# Tuning a Nanobody Against a Viral Tail Protein

The target is a tail protein from a virus, and the sequence shown may be one domain of it.

Target sequence: MTKNNPYAQFASDTNAEKEGIWINYDLFRVLLARAGGSNAAYLKAADRKHRAMRRQGSQGVIALQRLARELLVEACIKDWQVRSEDGTFLPNTIQLPDGTIAPFNKENVEAVIFAMPNLADALNAEANNEQLYLAEELQEEAGN

The binder is a nanobody, and residues in both chains are numbered sequentially as shown.

Starting parent sequence: EVQLVESGGGLVQAGGSLRLSCVASGIDISDNALAWYRQPPGNERDWVATIYKKSPEYADSVKGRFTVSRDNAKNTLYLQMNSLEPEDTATYYCWDYKNDIWGQGTLVTVSS

In silico complex, binder last:
């Protein structure tokens, strides 16, 4: 009896969901964990923040957008790397809105995410894209 | 002329200790974010430790064994490396985030 999984195309790589995958924007890349799935840190933070919003009566598109950005910083963005002049990505670097290069940490990531709303929205969309975290998809990319 | 110069590397047995120094000239590094990186033979450059404002930060692989510090009066960054393992073998570089300046590196070899 074969052990074929008829749902293999939907099987997640749970390590990728929790630890992240690299999203490449040419001059920098971001190690981005999934906004959902098996990313327990995300789910826990989301539940906590959503309850706080309800207690405060905070609602609407602006409040949800801010929540999404807070969760992105707290639970999804795991590392950041700026491309150096030799073409390689340097670990633990992020370019701040004023152009300076600084270490990767929560405060510096917040500075970028809140100053660059289109980037924040792009990263949030990637973190919510379950196809990026599928086991077959990631195995195909690694083989290429 | 602006430069960073690392020193203190060498051959050491596993379990041993070394202290690396990075002396800056031509620039004042007192308030800068400064880092140690290392490049193992045949591998990409890895982050080791950063001193930024007042809080040092470390890669998980060296946490508890390595200590980064600076002496602003001497314009010098240090890396104290304890409990060295063969996996710590690499060329060690210091780097100034603000000026994007690398030192030339100092080789550390940890024998088993």
């Amino acid at each position: 009896m074969t052990k074929n999984n008829p749902y293999a195309q939907f099987a997640s790589d749970t390590n990728a969901e929790k630890e992240g995958i690299w999203i490449n924007y040419d001059l920098f890349r971001v190690l981005l964990a999934r906004a959902g799935g098996s990313n327990a840190a995300y789910l826990k933070a989301a539940d906590r923040k959503h309850r706080a919003m309800r207690r405060q009566g905070s609602q609407g598109v602006i409040a949800l957008q801010r929540l999404a950005r807070e969760l992105l910083v707290e639970a999804c963005i795991k590392d950041w790397q700026v491309r150096s002049e030799d073409g390689t990505f340097l670990p633990n670097t992020i370019q701040l809105p004023d152009g300076t290069i600084a270490p990767f940490n929560k405060e510096n990531v917040e500075a970028v995410i809140f100053a660059m709303p289109n980037l924040a929205d792009a990263l949030n969309a990637e973190a919510n894209n379950e196809q990026l975290y599928l086991a077959e998809e990631l195995q195909e990319e690694a083989g290429n | 002329e602006v430069q960073l110069v690392e020193s203190g590397g060498g051959l050491v047995q596993a379990g041993g200790s070394l202290r690396l120094s990075c002396v800056a000239s031509g620039i004042d590094i007192s308030d800068n974010a400064l880092a140690w990186y290392r490049q193992p033979p045949g591998n990409e450059r890895d982050w080791v430790a950063t001193i930024y404002k007042k809080s040092p930060e470390y890669a998980d692989s060296v946490k508890g064994r390595f200590t980064v510090s600076r002496d602003n009066a001497k314009n010098t960054l240090y890396l104290q490396m304890n409990s060295l393992e063969p996996e710590d073998t690499a060329t060690y570089y210091c780097w100034d985030y603000k000026n994007d300046i690398w030192g030339q590196g100092t080789l550390v070899t940890v024998s088993s």

Everything below is computed, not measured: the structures are modelled, and each outcome is a prediction of binding drawn from a model's own scoring of the interface.

## CDR2 and CDR3 over N92 and P103

Round 1 makes one edit in CDR2, Y52F. It is predicted to weaken binding, so the parent sequence stays as it was. In the parent, the binder's Y52 rests against the target's P103. F52 keeps the aromatic ring but has no lasting contact with the target in the model. The loss of the proline contact probably accounts for the result, though the contacts don't show why so similar a ring lets go.

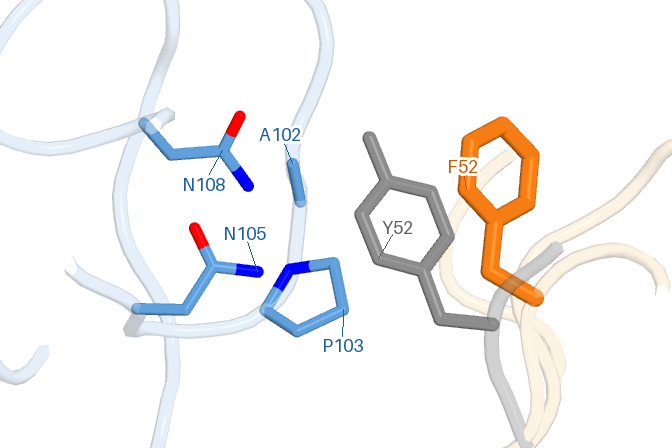
Y52F, with the old side chain in gray, the new one in orange and target residues A102, P103, N105 and N108 in blue. Only one of the repeated predictions is pictured each time, with dashes for its possible hydrogen bonds; only those that persist from model to model count as bonds in the text.

Round 2 pairs Y52F with a CDR3 edit, Y97F. The pair ranks far worse than the parent sequence, which is kept. The parent's Y97 lies against target residues T93, I101, A102 and P103, and also hydrogen-bonds to N92 and to N92's backbone. Phenylalanine has no hydroxyl, so it cannot make those side-chain hydrogen bonds, a likely part of the cost. The model is unsure how this variant sits, so its new contacts can't be read.

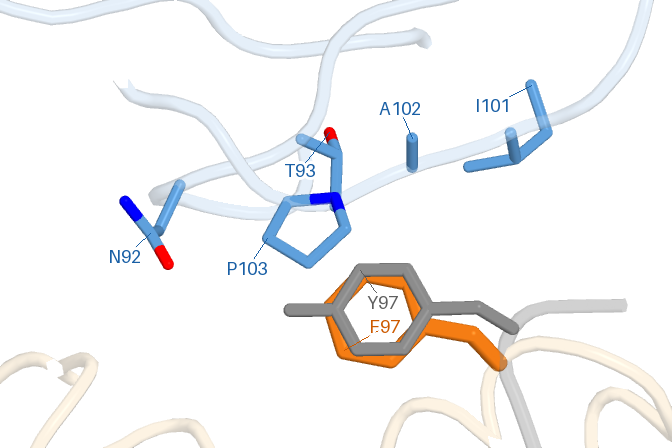
Y97F, with target residues N92, T93, I101, A102 and P103.

Round 3 tests Y97 alone, with Y97N. By the model, this variant is much less likely to bind, and the parent sequence stands. Asparagine is polar and can hydrogen-bond, but it is small and has no aromatic ring. It probably cannot replace tyrosine's broad contact with T93, I101, A102 and P103. Again the placement is too uncertain to show what N97 touches.

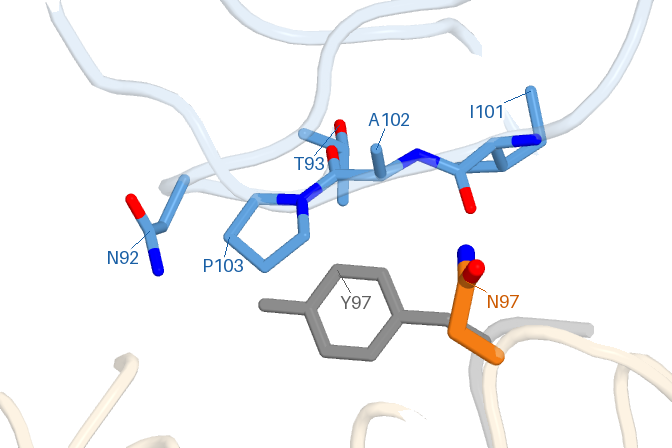
Y97N, laid onto the earlier design's pose, with target residues N92, T93, I101, A102 and P103.

Round 4 combines T50P in CDR2 with Y97R in CDR3. The modelled interaction gets much weaker, and neither edit is kept. In the parent, the binder's T50 hydrogen-bonds to the target's N92 and touches P103. Proline's side chain cannot form that hydrogen bond, and arginine brings a charge to a spot where tyrosine meets mostly uncharged residues. Either change could hurt, but the round doesn't separate them, and the variant has no reliable pose.

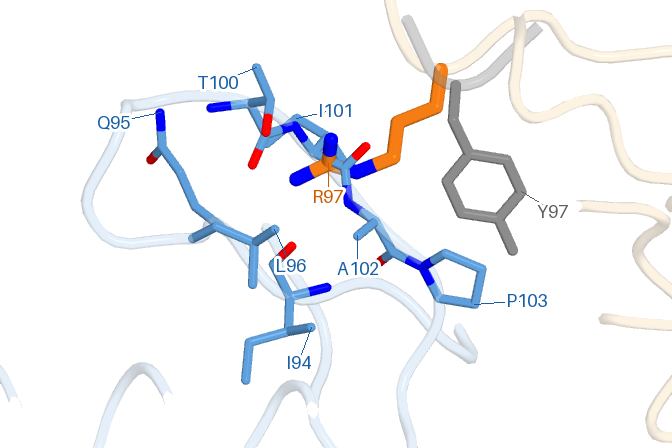
Y97R, laid onto the earlier design's pose, with target residues I94, Q95, L96, T100, I101, A102 and P103.

Round 5 joins Y52L in CDR2 to W95S in CDR3. Together they are computed to be strongly unfavorable, and the parent sequence is unchanged. The parent's W95 covers target residues L90 and T93, while Y52 meets P103. Serine is far smaller and more polar than tryptophan, so lost greasy contact at L90 is a plausible reason. The shares of the two edits remain unknown, as does the variant's true placement.

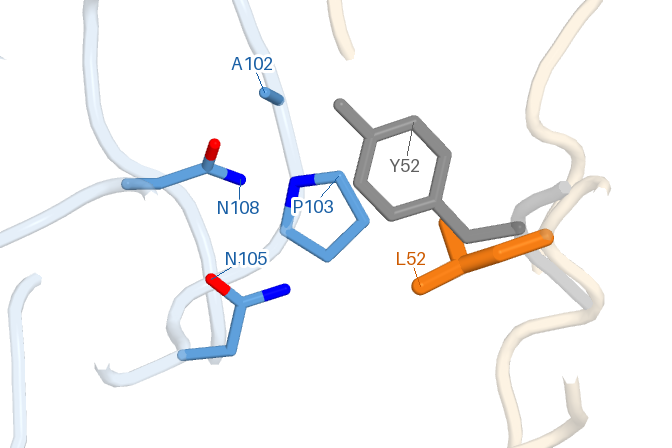
Y52L, laid onto the earlier design's pose, with target residues A102, P103, N105 and N108.

## The CDR3 tip, near E85 and I101

Round 6 makes two edits, I29L in CDR1 and D100K in CDR3. The pair is predicted to strengthen binding, and both edits are carried forward into a new parent sequence. D100 had placed a negative charge near the target's negative E85. K100 removes that clash of like charges and lies along I101 instead, which plausibly helps. Residue 29 has no lasting contact before or after. Elsewhere, the binder's Y37 gains contact with P91, while W95 loses its contact with T93. Because the edits came together, D100K's share is not proven.

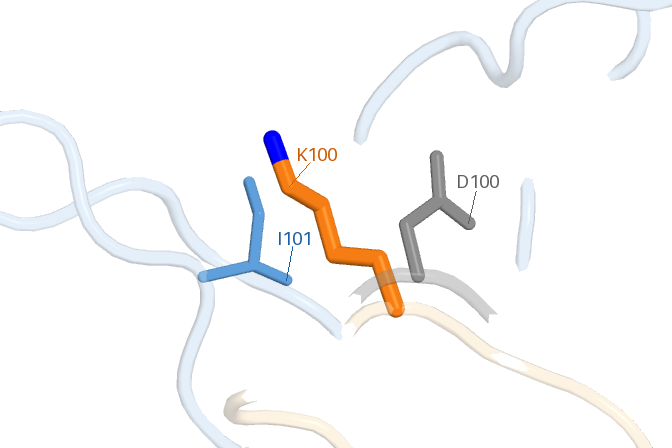
D100K, with target residue I101.

## CDR1 and CDR2 around P103

Round 7 returns to CDR2 with Y52K. The new variant ranks worse than the parent sequence, which is retained. Lysine loses tyrosine's contact with P103, and the neighboring binder residue K53 loses its salt bridge with the target's E107. A flexible, charged chain is probably a poor match for a proline surface.

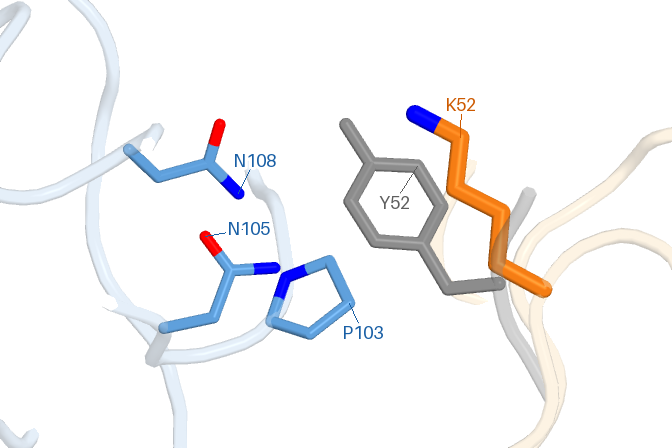
Y52K, with target residues P103, N105 and N108.

Round 8 makes a single CDR1 edit, D31S. The predicted binding is essentially unchanged, and the parent sequence is kept. Neither D31 nor S31 has a lasting contact with the target. Swapping a charged side chain for a small polar one therefore seems to matter little here.

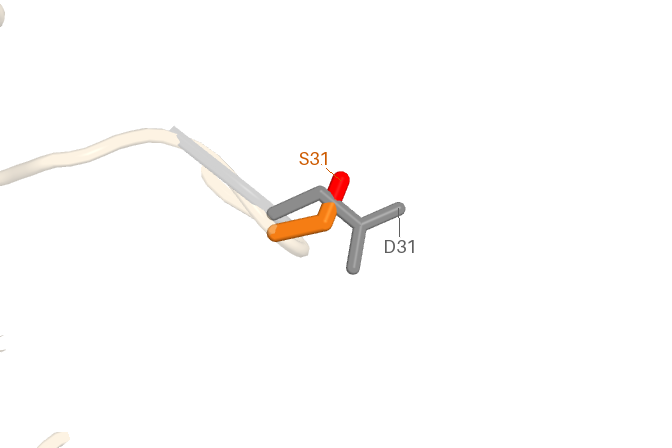
D31S, with no target residue close enough to be drawn.

Round 9 edits both loops, with A33G in CDR1 and Y52F in CDR2. The modelled interaction gets weaker, and the parent sequence remains in place. A33 had touched P103, but G33, with no side chain beyond hydrogen, does not. This time F52 does reach P103, along with A102, while Y97 loses its contact with T93. The missing methyl group at 33 may contribute, but the two edits cannot be told apart.

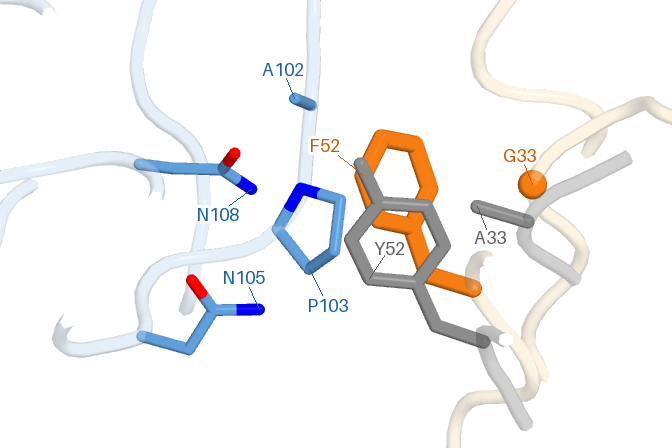
A33G and Y52F, with target residues A102, P103, N105 and N108.

Round 10 places two charges in CDR2, T50D and Y52R. By the model, the pair is much less likely to bind, and it is dropped. The parent's T50 hydrogen-bonds to N92 and, like Y52, sits against P103. Charged side chains probably suit this proline contact badly. The model gives no trustworthy pose, so the fate of the N92 hydrogen bond is unclear.

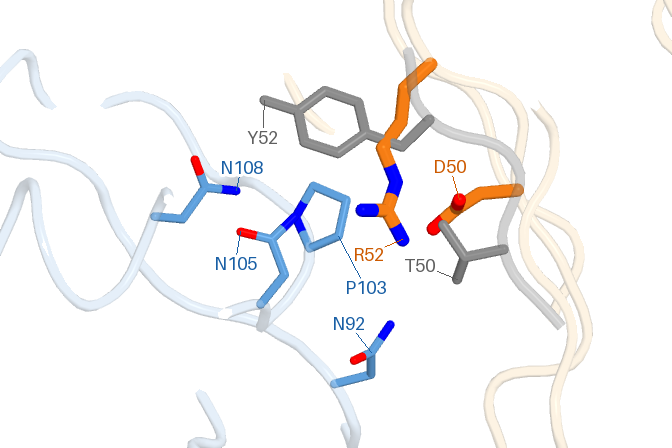
T50D and Y52R, with target residues N92, P103, N105 and N108.

Round 11 combines A33L in CDR1 with P56I in CDR2. The pair is computed to be strongly unfavorable, leaving the parent sequence as it was. L33 still touches P103, and residue 56 has no lasting contact before or after. The losses lie elsewhere: T50 and Y97 each lose a hydrogen bond to N92, and K100 comes away from I101. Leucine's extra bulk may disturb the fit, but P56I could be equally responsible.

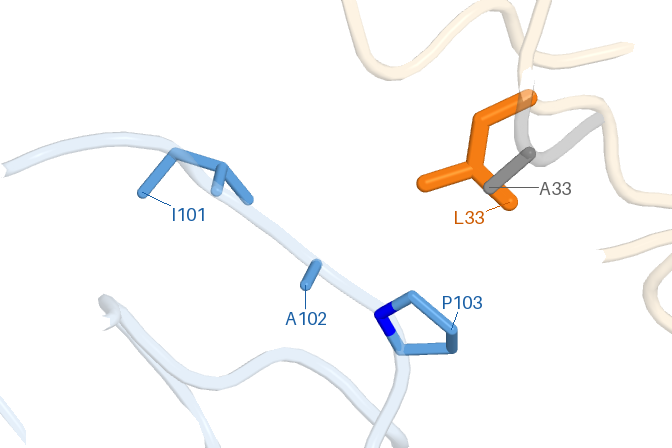
A33L, with target residues I101, A102 and P103.

Round 12 makes two CDR2 edits, Y52W and E57A. They leave the ranking about level with the parent sequence, so nothing is carried forward. W52 keeps the contact with P103, as a large aromatic side chain might be expected to do. Residue 57 touches nothing on the target in either form. K53 loses its salt bridge with E107, yet no clear penalty appears.

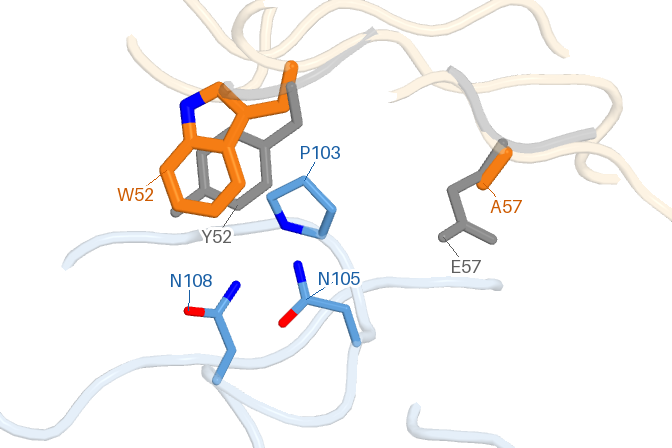
Y52W and E57A, with target residues P103, N105 and N108.

## Y97 and its neighbors

Round 13 joins Y52E in CDR2 to Y97G in CDR3. The modelled interaction gets much weaker, and the parent sequence holds. E52 keeps its contact with P103 and gains a hydrogen bond to N108. G97 retains only a backbone-to-backbone hydrogen bond with I101, losing the whole tyrosine side chain and its contacts. T50 also loses its hydrogen bond to N92, and A33 its contact with P103. New contacts from W47 to P91 and W95 to I101 don't make up the difference. The loss of Y97's side chain is the likeliest cause, though Y52E may add to it.

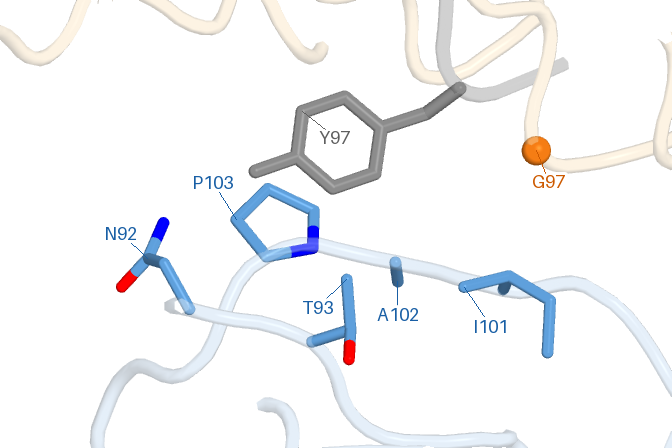
Y97G, with target residues N92, T93, I101, A102 and P103.

Round 14 pairs K53R in CDR2 with Y97F in CDR3. It is predicted to weaken binding, and the parent sequence is kept. F97 still covers T93, I101, A102 and P103, but both of tyrosine's hydrogen bonds, to N92 and to its backbone, are gone. R53 keeps the positive charge without keeping the salt bridge to E107. T50's hydrogen bond to N92 and K100's contact with I101 disappear too. The missing hydroxyl at 97 is a reasonable suspect, not an isolated one.

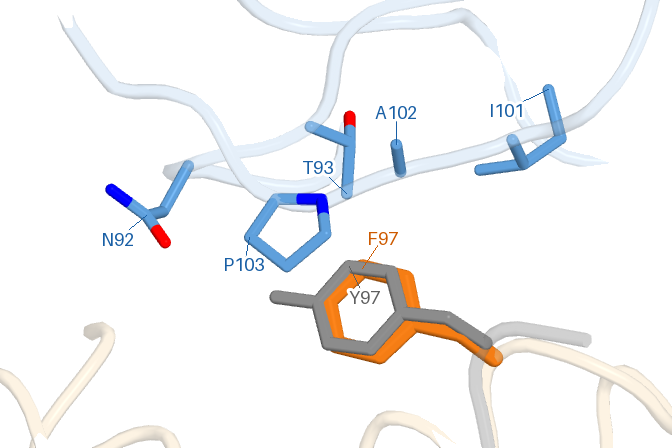
Y97F, with target residues N92, T93, I101, A102 and P103.

Round 15 changes Y97 alone, with Y97W. This variant ranks worse, so the parent sequence stays. Tryptophan touches the same four residues as tyrosine but makes neither hydrogen bond at N92. A new hydrogen bond from the binder's W47 to N92 doesn't compensate. With the packing preserved, the lost hydrogen bonds are the likely reason.

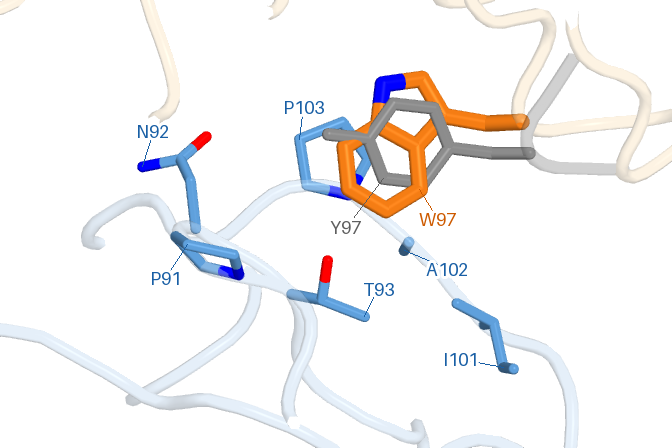
Y97W, with target residues P91, N92, T93, I101, A102 and P103.

## CDR2 from P103 to N108

Round 16 makes one edit, Y52I. The model sees no real change in binding, and the parent sequence is not replaced. I52 is greasy and still rests against P103, which may be why it holds level. K53's salt bridge with E107 is lost, again without a visible penalty.

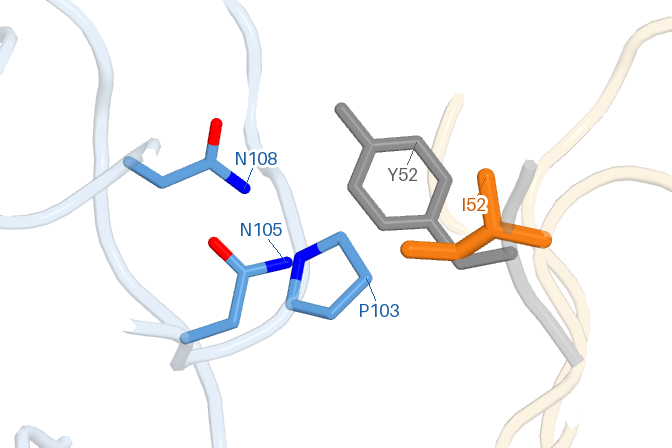
Y52I, with target residues P103, N105 and N108.

Round 17 edits a neighboring position, E57S. It is predicted to strengthen binding, and S57 is carried forward into a new parent sequence. Residue 57 has no lasting contact before or after, but Y52 now hydrogen-bonds to the target's N108. The smaller, uncharged serine may indirectly favor that arrangement, though the contacts don't show how.

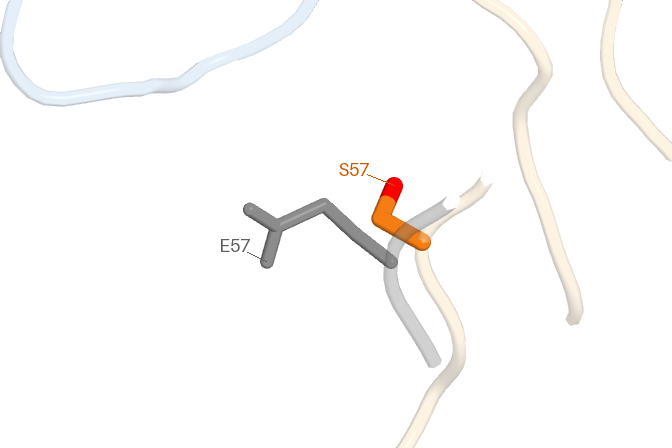
E57S, with no target residue close enough to be drawn.

Round 18 makes the CDR2 edit P56T. By the model, it is much less likely to bind, and the parent sequence is unchanged. P56 has no lasting contact with the target, so no lost contact explains the drop. Proline is unusually rigid, and losing it may alter the loop's shape. That remains a guess, since the variant's pose is unreliable.

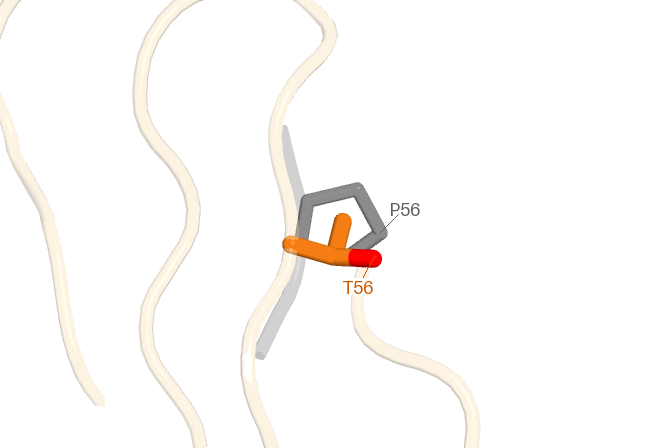
P56T, laid onto the earlier design's pose, with no target residue close enough to be drawn.

## The assembled interface

The best design is the parent sequence from round 17, which carries I29L, D100K and E57S. It ranks far better than the starting sequence, although the model is only moderately confident in its interface.

Final sequence: EVQLVESGGGLVQAGGSLRLSCVASGIDLSDNALAWYRQPPGNERDWVATIYKKSPSYADSVKGRFTVSRDNAKNTLYLQMNSLEPEDTATYYCWDYKNKIWGQGTLVTVSS

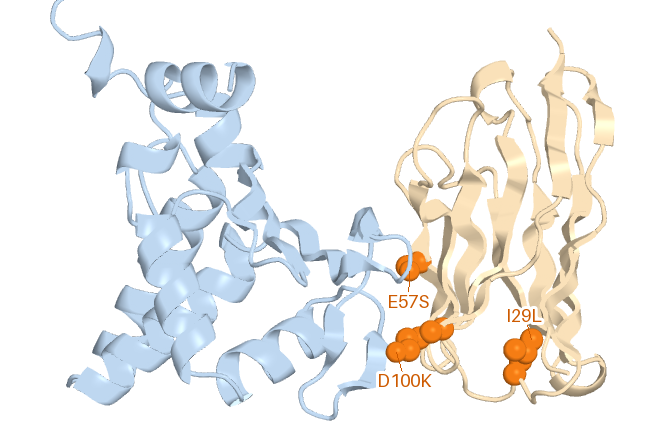
The whole final complex, with the target in pale blue, the binder in pale orange and the side chains that differ from the start as orange spheres.

## What this target wants from a binder

The predictions favor a binder that covers the uncharged surface around L90, I101, A102 and P103 while hydrogen-bonding to N92.

Position 97 carries the clearest lesson. It wants tyrosine, which supplies both an aromatic face and a hydroxyl. Asparagine and tryptophan each rank worse alone, and phenylalanine, arginine and glycine all appear in losing pairs.

Position 52 wants a side chain that keeps touching P103. Tyrosine serves well and can also reach N108; isoleucine alone holds level, as does tryptophan alongside E57A. Lysine is unfavorable. Phenylalanine also ranks worse alone, so greasiness by itself is no guarantee.

Position 100 appears to favor lysine over aspartate, which sits near the target's E85, though I29L came with that change. Serine is favored at 57 despite having no direct contact, and proline is best left at 56.

Other lessons are less certain. Small alanine at 33, threonine at 50 and tryptophan at 95 all make useful-looking contacts, but their replacements were tried only in losing pairs. K53's salt bridge with E107 looks dispensable, since two variants without it hold level. Y37, W47 and W102 also touch the target, but were never edited.

What to avoid, on these predictions, is a negative charge near E85, a charge in place of Y97's ring, or any swap at 97 that keeps the packing but gives up the hydrogen bonds to N92.